The target was the ferric siderophore reductase C-terminal domain-containing protein of Pseudofrankia asymbiotica.

Target sequence: MVATRVTDHDWLAEQIRLRAGIWNIDDQHVLATLWWYSASAVLLNPSLASLALTGHSLSPRLEDLVLHHTPSSRFRGSHSTAVLDGGIDHLAAELRASLATAIGAVAAFTKGRPAPLWAIATDAIAGRLLWAGQATGRVEHATALAAGLVARIGPPLPRPRYADVEVGHNRSHRLVHRASCCLLYRVPSETMCTDCPRRAAVDRALGLSTAAPPLRHGERGP

Starting binder sequence: MDREAKLHLLSVKLSGGSGLDVKIDKKGDIEIEVKSDDDLEYAKEIKKTAKKLAKSPINIKIKKIK

In silico complex, binder last:
Amino acid sequence: MVATRVTDHDWLAEQIRLRAGIWNIDDQHVLATLWWYSASAVLLNPSLASLALTGHSLSPRLEDLVLHHTPSSRFRGSHSTAVLDGGIDHLAAELRASLATAIGAVAAFTKGRPAPLWAIATDAIAGRLLWAGQATGRVEHATALAAGLVARIGPPLPRPRYADVEVGHNRSHRLVHRASCCLLYRVPSETMCTDCPRRAAVDRALGLSTAAPPLRHGERGP
Amino acid sequence: MDREAKLHLLSVKLSGGSGLDVKIDKKGDIEIEVKSDDDLEYAKEIKKTAKKLAKSPINIKIKKIK
Repeated sequence: MVATRVTDHDWLAEQIRLRAGIWNIDDQHVLATLWWYSASAVLLNPSLASLALTGHSLSPRLEDLVLHHTPSSRFRGSHSTAVLDGGIDHLAAELRASLATAIGAVAAFTKGRPAPLWAIATDAIAGRLLWAGQATGRVEHATALAAGLVARIGPPLPRPRYADVEVGHNRSHRLVHRASCCLLYRVPSETMCTDCPRRAAVDRALGLSTAAPPLRHGERGP
Repeated sequence: MDREAKLHLLSVKLSGGSGLDVKIDKKGDIEIEVKSDDDLEYAKEIKKTAKKLAKSPINIKIKKIK
């Protein structure tokens, strides 16, 4: 389906409501936040992946994005149907427009509070580009690109933060120091997110593997 | 290989989604491997977009594997 569908209030309410079965919770604010963790990654990935791989980007415009769902309405993935002409400033402007539109729609379900949703978007940009850097062996380049892109998109996106953590002798590993909280600590049957801001820095470093693709939170596989 | 189709196909490959693998051989032949019928429709849309973006004819094969 075309990603402009995220602005359909009744469709979005149903998507958020369907997450209750995945997480066994009924708090709309929590469910909308978890939905946005998955959706922001899916919406951003075609342009971020293409930028990281080639220096050119696919369009992030909602009308150019196609979303793919499983039969249970989880995200399977996405793709963009257009190449975006122009440089990184044009990409930043289009990313801002798409994020503002989507966050405006989701904020109706998070008590009208968009700031945490913008923090989630920063973490998605940081995490997807970190993963692209890991996949290509160019972590320094890809994470610098994330910082530059977020700066160009501008407020209300908070700055992305990374940490380098020693994980053995003579090795450091980069992870996202998240600005957002997944709210899973409020769910009795779930453990706290390993990269949650409420976690101590040492404990966060020991759990760094959960800074990988956010699609796993919303689109549980085996 | 067509640059716009390559941009699209490589972005899908990096997306980290399960059930899809894009392979490009030395001759430039393209194969999209899928593991399930649910992924087949996704692969068809990826192929359709690749052909739309390409400025020259390209051949893309979709193959279901187990």

All structures and effects described here were computed with a structural model and remain unverified by measurement.

The first mutant combined G16E, in a binder loop, with Y42F, in helix 2, and reduced predicted target engagement relative to the starting design. E16 formed a salt bridge with target R128, which glycine had only grazed. F42 still packed against target H68, R76 and G77 but, lacking a hydroxyl, lost the hydrogen bond to the S78 backbone. Either mutation could have been responsible.

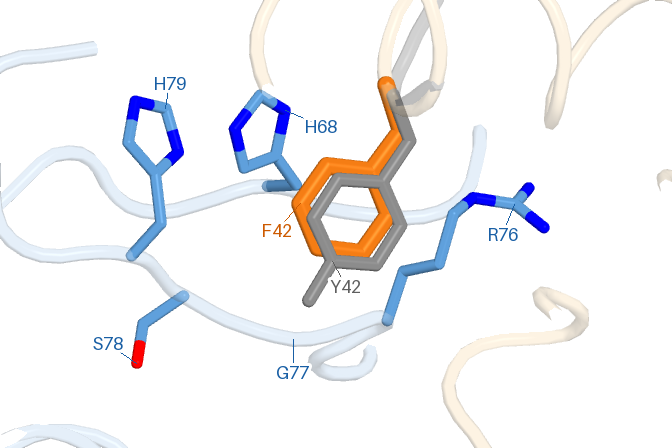
Y42F beside target H68 and R76–H79, with the old side chain gray, the new one orange and target residues blue. These views use one predicted model apiece and draw its polar contacts as dashes; the discussion ignores those that don't recur across predictions.

For the mutant with S15A in the loop and Y42R, predicted affinity declined. Residue 15 made only marginal contact before and after. R42 lost the contacts with target G77 and S78 and brought a positive charge near R76, where repulsion may have contributed to a shift in binding pose.

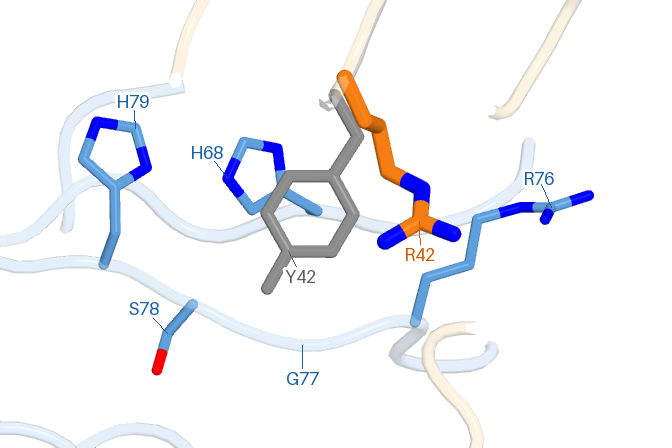
Y42R beside target H68 and R76–H79.

According to the prediction, the mutant with E4P in helix 1 and G16Q bound better than the starting design. Proline, often tolerated near the start of a helix, kept the contact with target V83. Unlike glycine, Q16 hydrogen-bonded to target R128 and packed on W131, plausibly anchoring the loop. Binder R3 and S15 also gained hydrogen bonds to target H56 and N45, respectively. Both mutations were carried forward.

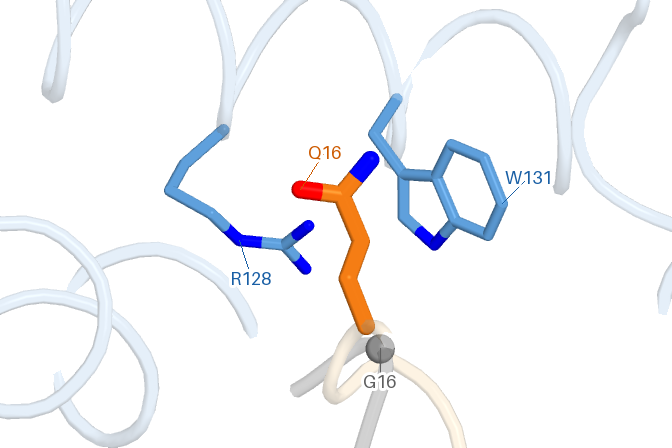
G16Q near target R128 and W131, with the old binder laid onto the new pose.

K6R in helix 1, together with E45T and I46L in helix 2, was a large predicted loss for binding. R6 gave up lysine's hydrogen bond to the target R220 backbone. T45 retained target H68 and added H79, which L46 contacted just as isoleucine had. These modest changes did not readily explain so large an effect.

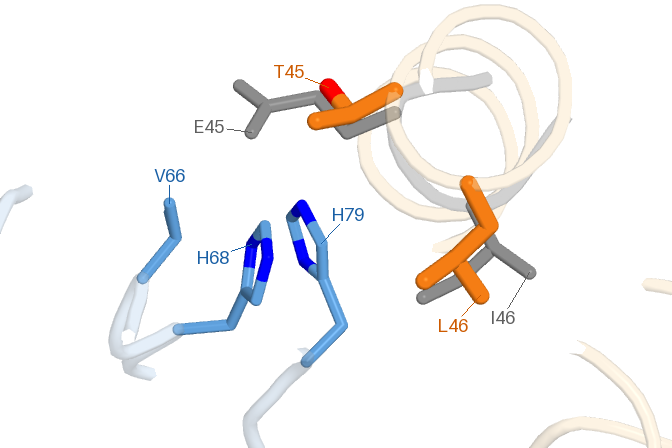
E45T and I46L beside target V66, H68 and H79.

If R3K and K13R in helix 1 were made along with Y42A, binding would probably be severely compromised. Although both helix 1 mutations conserved charge, K3 lost target H56, and R13 lost the packing on L215 and the salt bridge with E219. Alanine, apparently too small to replace the ring, reached only target H68, and the pose shifted.

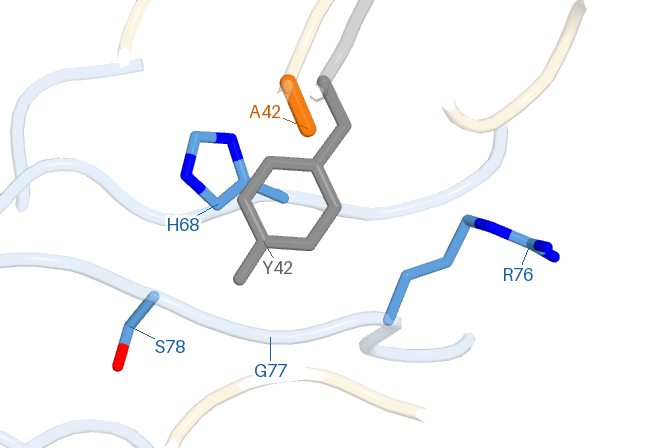
Y42A beside target H68 and R76–S78.

Pairing K13Y with L14F in the loop sharply reduced modelled engagement. Y13 lost lysine's contacts with target L215 and E219. F14 kept target L53 and W131 but lost A49, A132 and the backbone hydrogen bonds to R128 and W131. The binder also moved, so the loss could not be assigned to the new ring at 14.

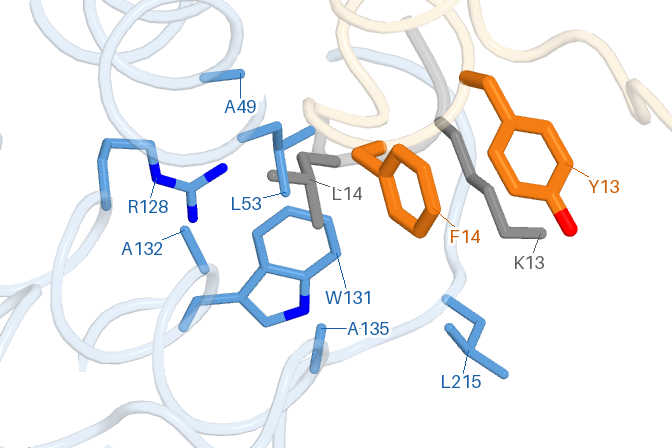
L14F and K13Y near target A49, L53, R128, W131, A132, A135 and L215.

For Q16M with V22K in strand 1, computed affinity fell steeply. Methionine lacked glutamine's hydrogen-bonding amide and, in a shifted pose, left target R128 and W131 for H79. K22 lost valine's faint contact with target E219, while helix 1 lost contacts with target S50, H56 and V83.

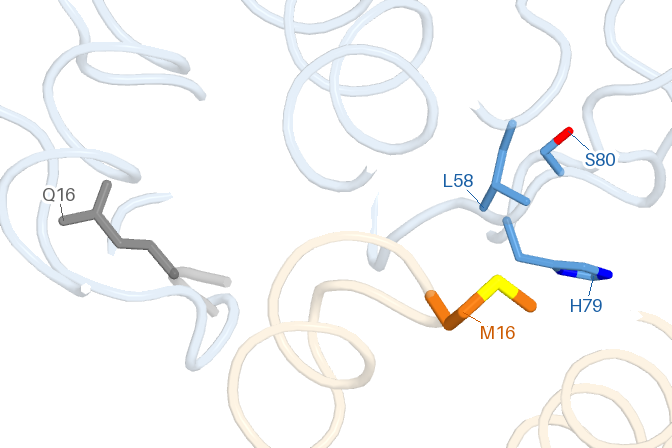
Q16M near target L58, H79 and S80, with the old binder laid onto the new pose.

The R3S/Y42W mutant was predicted to bind far worse than the best design so far. The short serine no longer reached target H56. W42 packed on target H68 and R76–S78, exchanging the hydrogen bond to S78 for one to H68. Because the larger ring stayed engaged, the loss at position 3 was a plausible, though unisolated, cause.

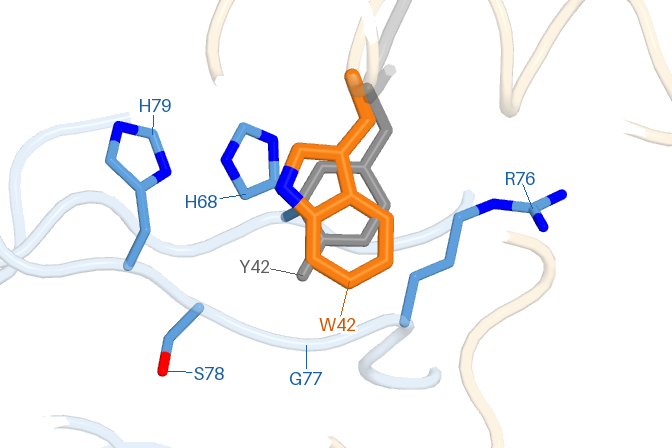
Y42W beside target H68 and R76–H79.

L10I and K13E in helix 1, with I24M in strand 1, amounted to a major predicted loss. Residues 10, 13 and 24 all lost contact with target E219, and I10 also left target L53. Reversing the charge at 13 may have disfavored the acidic E219; in the altered pose, E13 instead met target P46 and the backbone of H79 and S80.

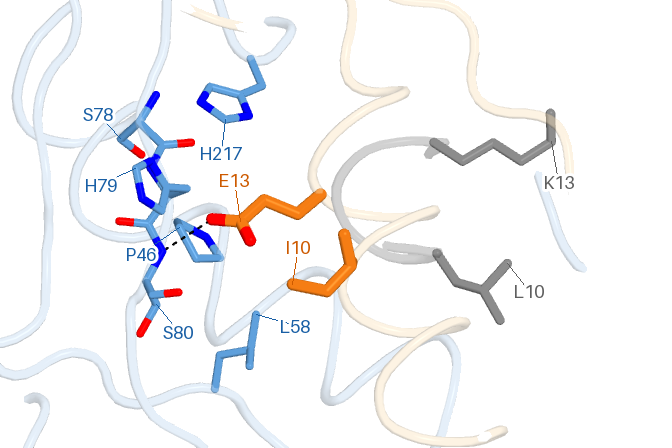
K13E and L10I near target P46, L58, S78–S80 and H217, with the old binder laid onto the new pose.

If H8L in helix 1 and L14Y were introduced, binding would probably improve. L8 replaced histidine against target H79 with a nonpolar side chain. Y14 kept target L53 and W131 and reached A135, while giving up A49, A132 and the backbone hydrogen bonds. A ring may suit this largely hydrophobic patch, although neither mutation was tested alone. Helix 2 also gained contacts with target P71 and T81, and this mutant became the best design so far.

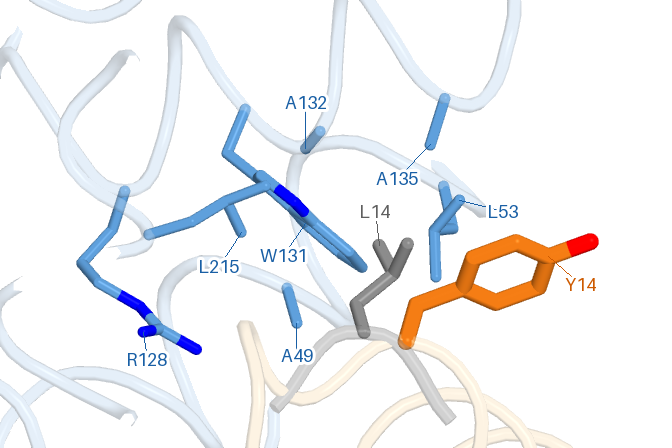
L14Y near target A49, L53, R128, W131, A132, A135 and L215.

P4I and L10N, combined with D39R in helix 2, greatly reduced predicted engagement. I4 kept target V83, and residue 10 remained peripheral. R39 replaced the salt bridge to target R76 with a pairing of like charges, a likely penalty. Binder R3 and L7 also lost target H56 and S50, respectively.

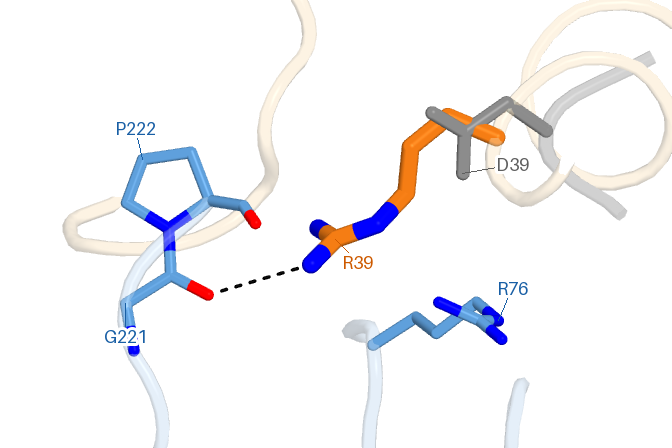
D39R near target R76, G221 and P222.

For R3Q/I46W, modelled affinity dropped substantially. Q3 still packed on target H56 but lost arginine's hydrogen bond, and W46 contacted target H79 as isoleucine had. The indole may have been too bulky, but the contacts offered no clear explanation.

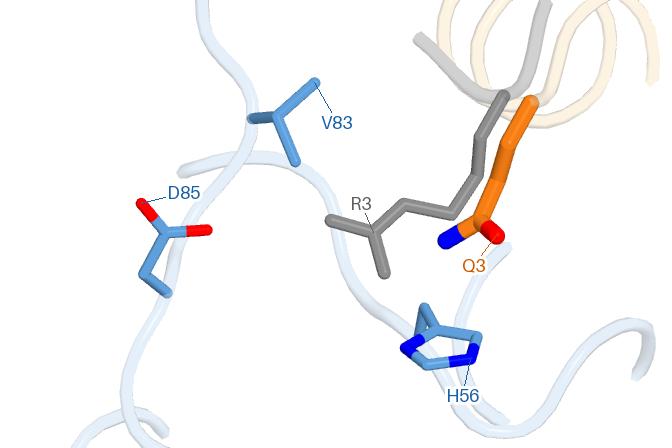
R3Q near target H56, V83 and D85.

The S15W/E45Q mutant was predicted to bind about as well as the best design so far and was not retained. W15 traded serine's hydrogen bond to target N45 for packing on A41, V42, N45, G77 and R128 and a hydrogen bond to the R76 backbone. Binder Q16 lost its bond to R128, possibly offsetting these gains. Q45 kept target H68, suggesting that no charge was needed there.

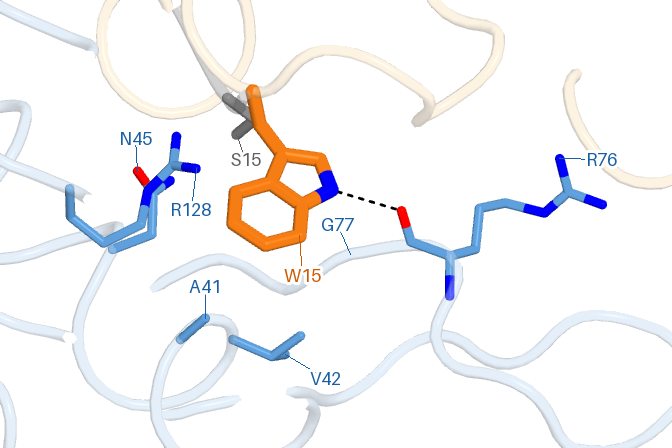
S15W among target A41, V42, N45, R76, G77 and R128.

Y42F with I46V was essentially neutral for predicted binding and was not carried forward. F42 lost the hydrogen bond to target S78 but packed along H68 and R76–S78, and the smaller V46 still reached H79. The ring at 42 therefore seemed to matter more than its hydroxyl.

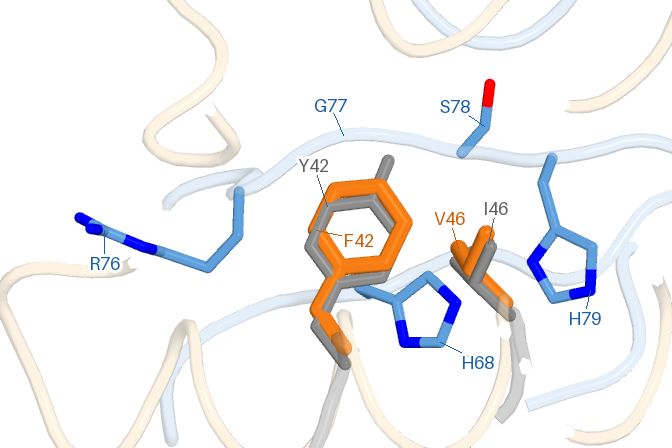
Y42F and I46V beside target H68 and R76–H79.

If R3L were made with K51L in helix 2 and K64F in strand 3, binding would be expected to improve. L3 packed on target H56 without arginine's hydrogen bond, suggesting that nonpolar contact could suffice, and binder G19 gained a backbone hydrogen bond to target R76. Residues 51 and 64 had no persistent target contact before or after, so any contribution was presumably indirect. All three mutations were kept.

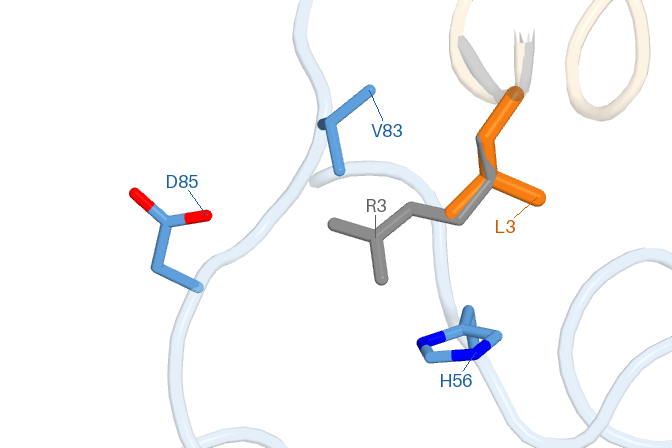
R3L near target H56, V83 and D85.

L8S/L10Q strongly reduced computed engagement. S8 lost leucine's packing on target H79 and only brushed L58 and S80, while residue 10 stayed at the margin of target L53 and T54. Binder Q16 also lost its backbone hydrogen bond to target R128. Serine was probably too small to cover H79, though Q10 may have contributed.

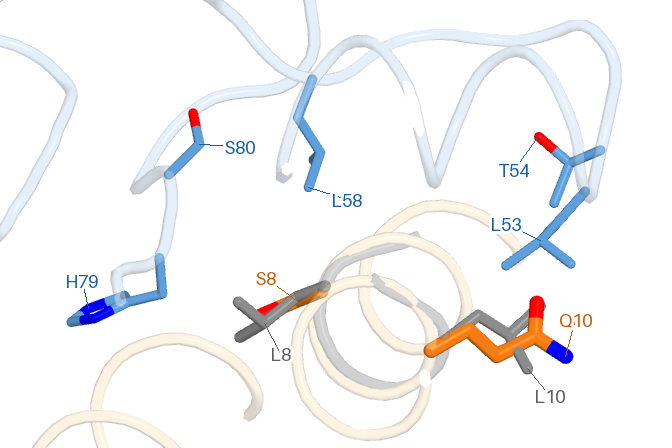
L8S and L10Q near target L53, T54, L58, H79 and S80.

The best design overall carried R3L, E4P, H8L, L14Y, G16Q, K51L and K64F. It was predicted to bind far better than the starting design, with a confidently modelled interface.

Final binder sequence: MDLPAKLLLLSVKYSQGSGLDVKIDKKGDIEIEVKSDDDLEYAKEIKKTALKLAKSPINIKIKFIK

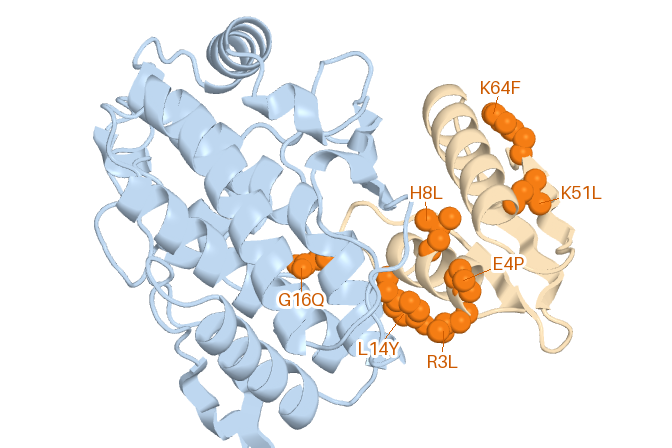
The final complex, with the target pale blue, the binder pale orange and the mutated side chains as orange spheres.

Bearing in mind that no mutation was tested alone, the predictions favored a largely nonpolar face on binder helix 1: L3 on target H56, P4 on V83, L8 on H79, and L7 across S50, T54, H56, L58 and V83. In the binder loop, they favored tyrosine at 14 against target L53, W131 and A135, and glutamine at 16 beside R128 and W131, with hydrogen bonds from binder S11 and S15 to target N45 and from S18 and G19 to R76. On helix 2, they favored an acidic residue at 39 opposite target R76, tyrosine or phenylalanine at 42 over H68, R76 and G77, and isoleucine or valine at 46, joined by T49, against H79. They argued against arginine at binder 39 or 42, near target R76, and against very small side chains at 3, 8 or 42. Every mutant that replaced binder L10 or K13 also fared far worse in the model, so both residues appeared best left unchanged.